A lone histidine, set on a strand beside a small helical patch of alanines and valine, marks one end of this site on a flavin reductase from Flavobacteriales. Toward the other end lie loop residues and a group of nonpolar strand side chains.

Target sequence: MEQQDFRSICGQFATGITIITTTHNGKPYGFTANSFASVSLEPAIVLFCLKTASETNAVFQASKTFAVNILSEKQEAVSNAFASSKNSQEKRFEQVELLSSSAPVIKGGLGYLMGDIINYKVVGDHIVYFGKVMDGKRFEGNPLLYAKGGYQRLG

Starting minibinder, 91 residues: MTPKEARENLHELFQNMFKELGGELLTKNEAAFLVDLFSFFAKLLREAREAGEDEEEIQEEIERLEEVASQLEAYGVDPETAEELRAQLYQ

The binder faces the site mainly with its first two helices. Every structure here is computed, and every change in binding is a model's estimate of the interface, not a measurement. Each variant is built on and compared with the baseline, the best design so far. Swaps always name binder residues, and they carry forward only when the variant becomes the baseline.

## Variant 1: F18->L/F40->Y

Binder F18 has no lasting contact with the target, whereas F40 rests against target H24, A58 and V59. With leucine and tyrosine in their places, predicted affinity decreases sharply. No reliable complex emerges. The added hydroxyl may suit the patch poorly, or losing F18 may disturb the binder's own packing.

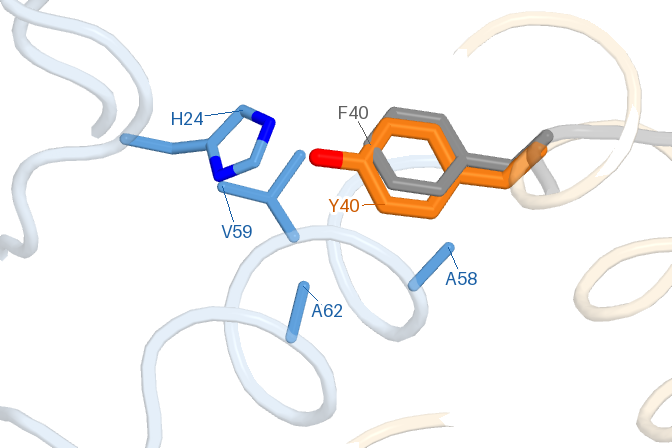
F40->Y overlaid on the earlier design's pose, with the old side chain gray, the new one orange and target H24, A58, V59 and A62 blue. In every panel, a dashed line is a polar contact in that particular model; only those that persist from model to model count as bonds in the text.

## Variant 2: L10->T/F40->V

These swaps shrink binder L10, which lies against target Q61 and A62, and remove the F40 ring from beside target H24. The variant is predicted to bind far more weakly, and its placement is uncertain. Both replacements offer less nonpolar surface and are β-branched, which helices tend to disfavor, so either could be responsible.

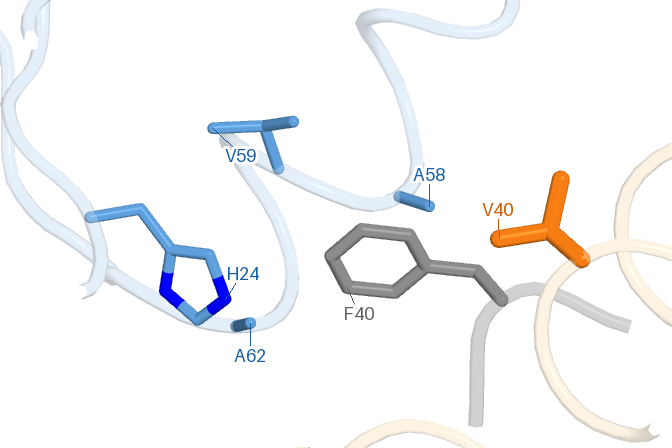
F40->V beside target H24, A58, V59 and A62.

## Variant 3: L37->Y

Binder L37, in the second helix, touches target A58. Tyrosine here greatly reduces predicted binding, leaving no well-defined binding mode. A large ring probably cannot fit where the binder and target helices approach each other.

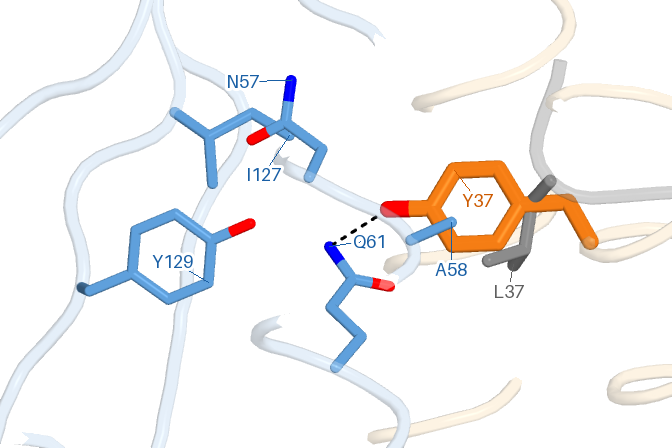
L37->Y with target N57, A58, Q61, I127 and Y129.

## Variant 4: F40->E

Glutamate replaces the binder ring that covers target H24, A58 and V59. The result is expected to be a much weaker binder, and it cannot be placed with confidence. This swap isolates position 40 and suggests that the largely nonpolar patch is a costly place to bury a charge.

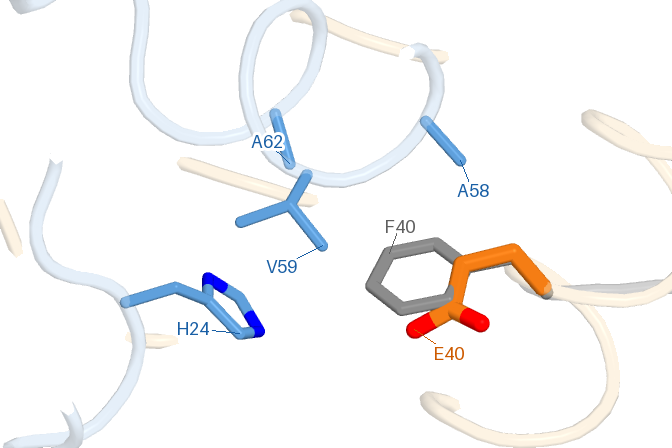
F40->E overlaid on the earlier pose, near target H24, A58, V59 and A62.

## Variant 5: F40->N/E47->V

Binder F40 gives up its place on the same patch to a small amide, while E47, which only grazes target N25, becomes valine. Predicted affinity falls steeply. New contacts cannot be read reliably. Loss of the ring is the likelier cause, given how little E47 touches, but the effects are not separated.

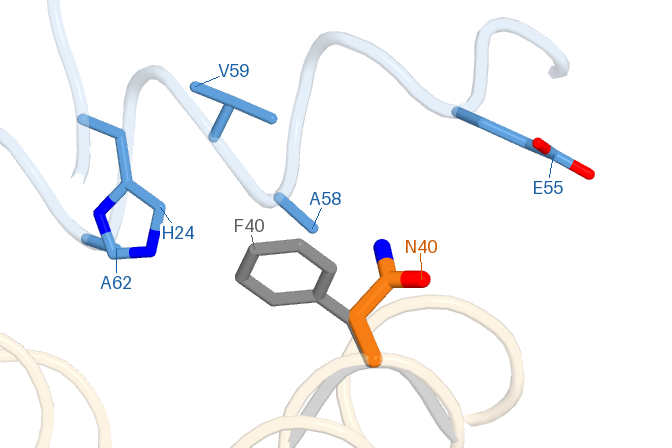
F40->N overlaid on the earlier pose, near target H24, E55, A58, V59 and A62.

## Variant 6: L10->W/F33->M

Binder L10 meets target Q61 and A62, and binder F33 spans helix and strand, touching target N57, Q61, V122 and I127. With both replaced, predicted binding is greatly reduced and the pose is in doubt. Tryptophan may crowd the target helix, while flexible methionine may fill the space of a flat ring poorly.

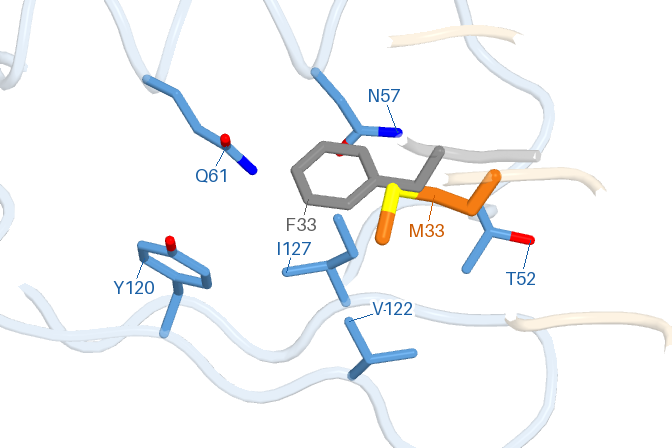
F33->M among target T52, N57, Q61, Y120, V122 and I127.

## Variant 7: N9->R/L37->V

Binder N9 hydrogen-bonds to the backbone of target A62 and touches K64, while binder L37 leans on target A58. The doubly swapped design is predicted to bind much more weakly, with no dependable pose. Arginine could forfeit the backbone bond and bring positive charge near the target lysine, though valine may also contribute.

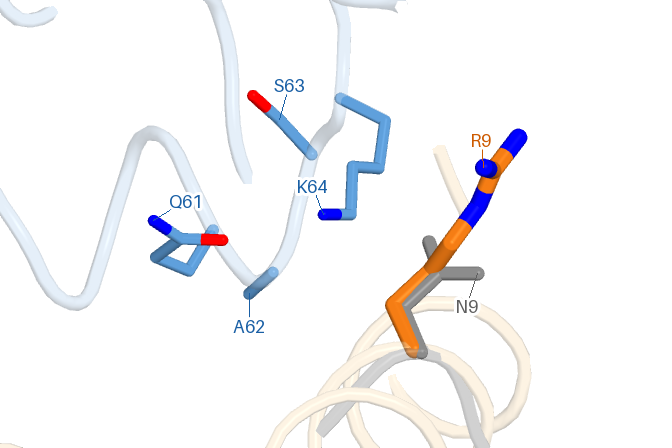
N9->R overlaid on the earlier pose, near target Q61, A62, S63 and K64.

## Variant 8: N29->G/I58->V

Binder N29 nestles against target T52, G124 and D125 and hydrogen-bonds to the G124 backbone. Binder I58, in the third helix, makes no consistent target contact. Predicted affinity decreases, and the complex is poorly defined. Glycine removes the side chain that meets the loops, and valine might loosen the binder's fold.

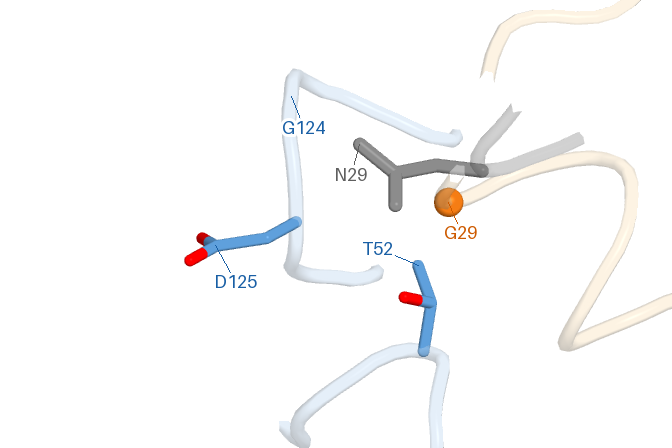
N29->G beside target T52, G124 and D125.

## Variant 9: L10->M/L37->I

Two binder leucines, L10 on target Q61 and A62 and L37 on target A58, become nonpolar residues of similar size. This variant is expected to be a weaker binder. Its contacts are too uncertain to explain why, although shape may matter at one or both positions.

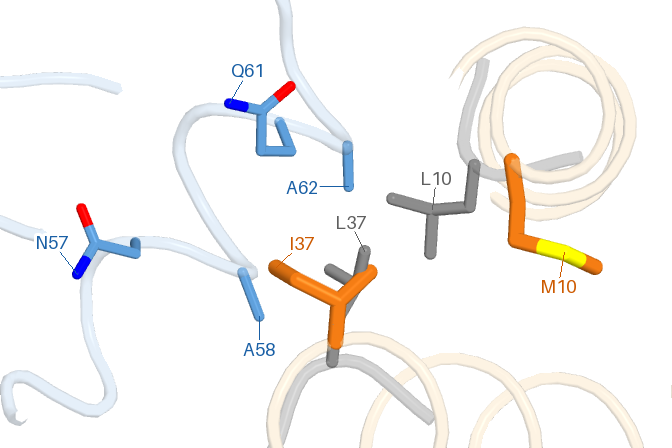
L37->I and L10->M with target N57, A58, Q61 and A62.

## Variant 10: A32->K/D36->N

Binder A32 has no stable partner on the target, and D36 only brushes target A53. With lysine and asparagine, predicted affinity increases greatly, and this variant becomes the baseline.

Binder N36 now hydrogen-bonds to the backbone of target A53, and K32 lightly touches target T52 and A53, while binder M1 loses contact with target S63. An amide can donate a hydrogen bond to a backbone carbonyl, which a carboxylate cannot. Both swaps also make the binder less negative, possibly an advantage near target E55. Neither can be credited alone.

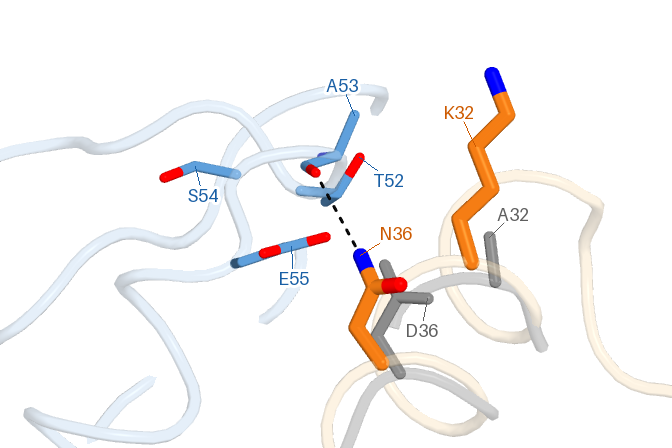
D36->N and A32->K with target T52, A53, S54 and E55.

## Variant 11: A6->L/N29->Y

Larger side chains replace binder A6, which touches target A62, and binder N29, which bonds to the target G124 backbone. Predicted binding is reduced. Both new residues keep their neighbors, but Y29 lacks the hydrogen bond. Binder N9 also loses its bond to target A62 and its contact with K64, and binder L10 leaves A62 as F40 reaches it. Leucine may be nudging the first helix aside.

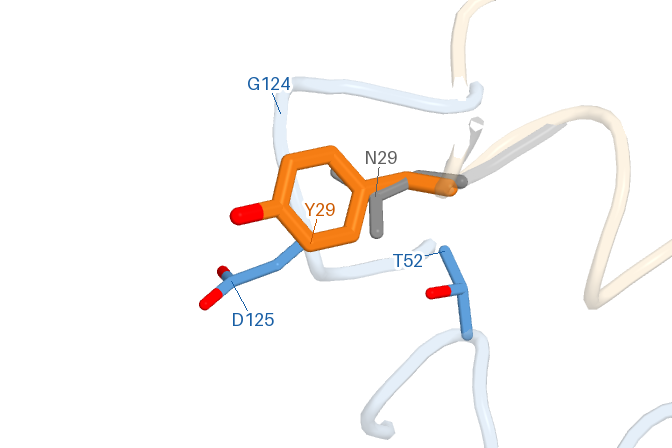
N29->Y beside target T52, G124 and D125.

## Variant 12: N36->Y

Tyrosine replaces binder N36, the hydrogen-bond partner of the target A53 backbone. The design is predicted to bind far more weakly. The ring lies against target A53 and E55 without making that bond, which suggests that added surface is no substitute for a well-placed polar contact here.

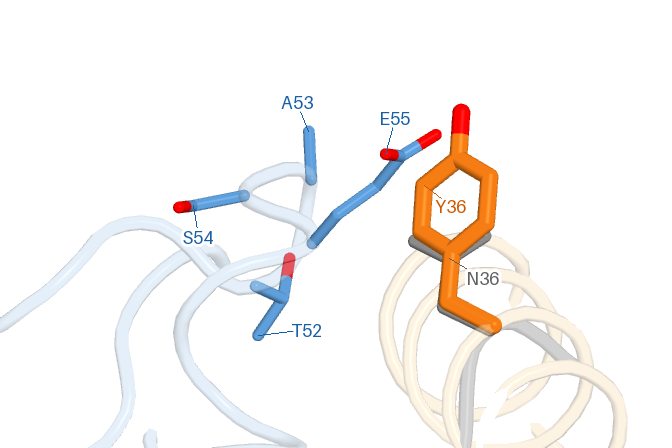
N36->Y beside target T52, A53, S54 and E55.

## Variant 13: L44->E

Binder L44, which rests on target H24, becomes glutamate. This variant is predicted to bind more tightly and takes over as the baseline. E44 stays against target H24 and hydrogen-bonds to both H24 and N25. Elsewhere, binder M1 regains target S63 and binder F40 reaches target A62. Glutamate seems to suit this polar rim because its methylenes preserve packing while its carboxylate accepts hydrogen bonds.

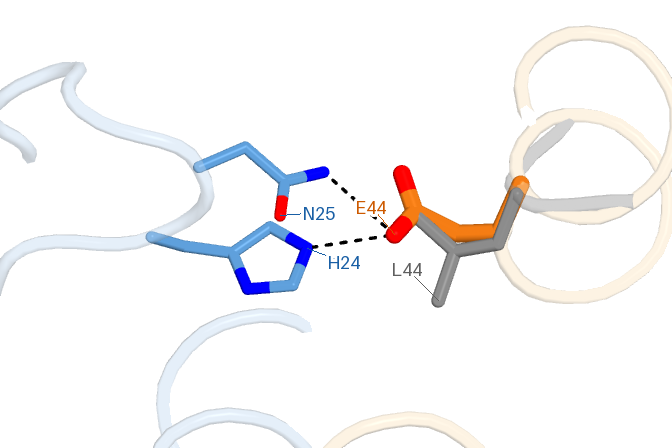
L44->E with target H24 and N25.

## Variant 14: N29->Y/F40->Y

Tyrosines replace binder N29, bonded to target G124, and binder F40, now covering target H24, A58, V59 and A62. Predicted affinity drops markedly. Y29 again lacks the backbone bond. Y40 hydrogen-bonds to target H24 but no longer packs against it or A62, and binder E44 loses its packing on H24 too. The new bond apparently cannot offset these combined losses.

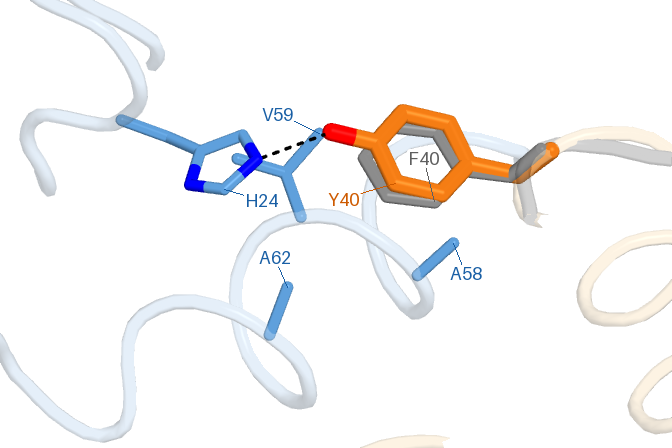
F40->Y with target H24, A58, V59 and A62.

## Variant 15: A6->L/F33->L

Leucine replaces both binder A6, next to target A62, and binder F33, seated among target N57, Q61, V122 and I127. A much weaker binder is expected. L6 adds a contact with target H24, but L33 keeps only target N57 and I127. Binder M1, E30 and F40 lose target S63, V122 and A62, respectively. Leucine is probably too small to stand in for the ring, though L6 may share the blame.

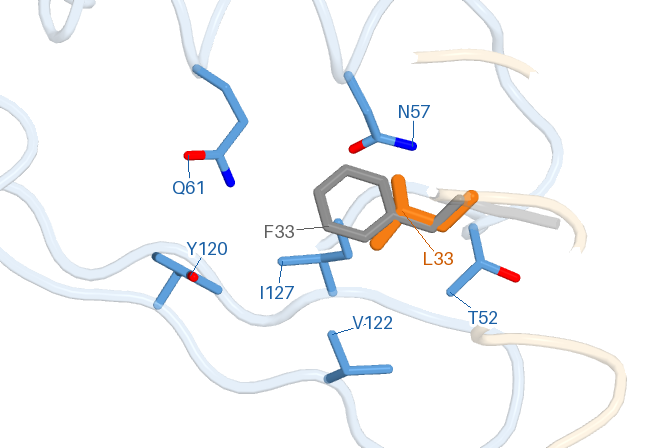
F33->L among target T52, N57, Q61, Y120, V122 and I127.

## Variant 16: F33->E

Binder F33 alone changes, exchanging its ring between the target's helix and strands for a carboxylate. Predicted binding is severely reduced, and no trustworthy pose remains. Target V122 and I127 presumably offer a charge nothing in return for the water it must shed.

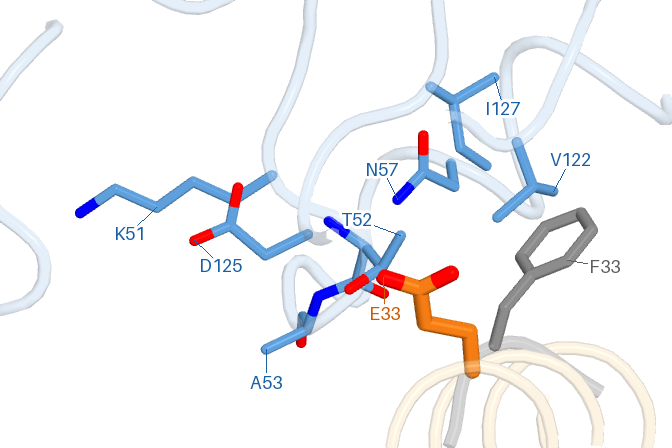
F33->E overlaid on the earlier pose, with target residues including T52, N57, V122 and I127.

## Variant 17: L37->P

Proline takes the place of binder L37 against target A58. Predicted binding is essentially unchanged, so the baseline stays. P37 still touches A58. Binder F33 gains target T52 and N36 gains target E55, while binder K32 loses target A53 and F40 loses target A62. The full leucine side chain appears dispensable, although proline usually strains a helix.

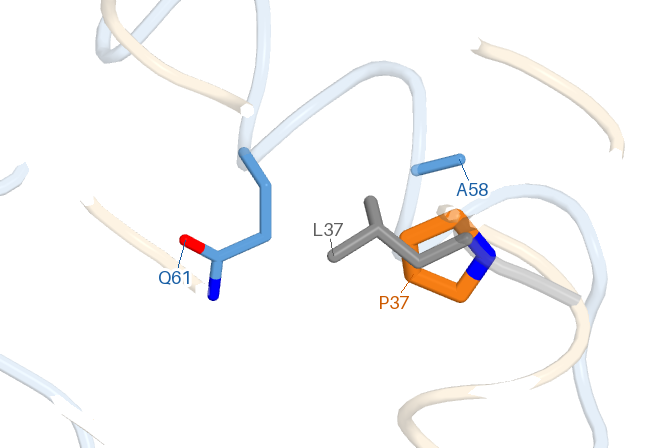
L37->P beside target A58 and Q61.

## Variant 18: M1->Q/L37->S

Polar residues replace binder M1, which lies on target S63, and binder L37, on target A58. Predicted binding is improved, and both swaps enter the baseline. Q1 keeps the S63 contact and hydrogen-bonds to the backbone of target A62 and S63. S37 only skims target A58, and binder F40 loses target A62. The new bonds plausibly explain the gain, but neither swap is tested alone.

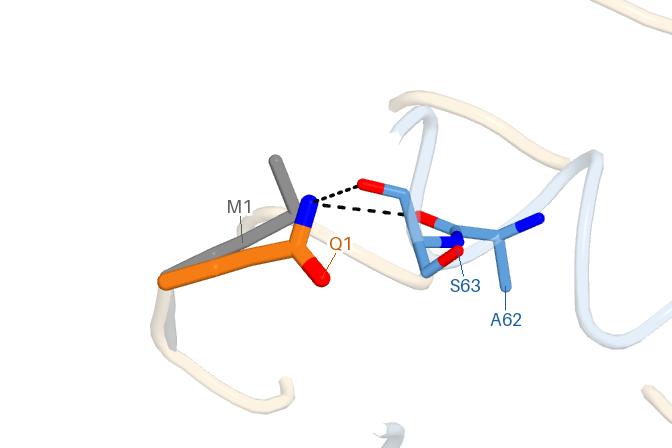
M1->Q with target A62 and S63.

## The resulting design

The best design is variant 18, which carries M1->Q/A32->K/D36->N/L37->S/L44->E. It is predicted to bind far more tightly than the start, through a confidently modelled interface.

Final sequence: QTPKEARENLHELFQNMFKELGGELLTKNEAKFLVNSFSFFAKELREAREAGEDEEEIQEEIERLEEVASQLEAYGVDPETAEELRAQLYQ

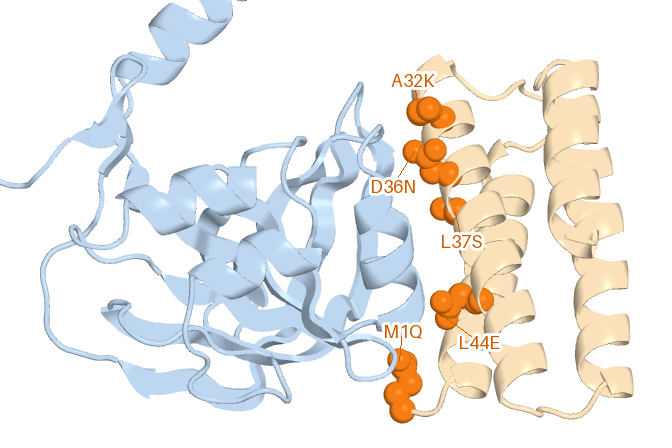
The final complex, with the target pale blue, the binder pale orange and side chains that differ from the start as orange spheres.

## What this target wants

The predictions favor two phenylalanines on the binder's second helix: F33 against target N57, Q61, V122 and I127, and F40 against target H24, A58 and V59. On the first helix, binder A6, L10, L13 and M17 add nonpolar cover over target Q61, A62, Y120 and V122.

Around this center, they favor amide side chains where the target's backbone is within reach: binder Q1 at target A62 and S63, N9 at A62, N29 at G124, and N36 at A53, with binder K32 alongside. Glutamate at binder position 44 suits target H24 and N25.

The predictions argue against negative charge at binder positions 33 and 40 and against bulky rings at 36 and 37, although 37 tolerates proline or serine. Other replacements of the phenylalanines, and swaps at binder positions 6, 9, 10 and 29, also look unfavorable, but that evidence comes only from paired swaps.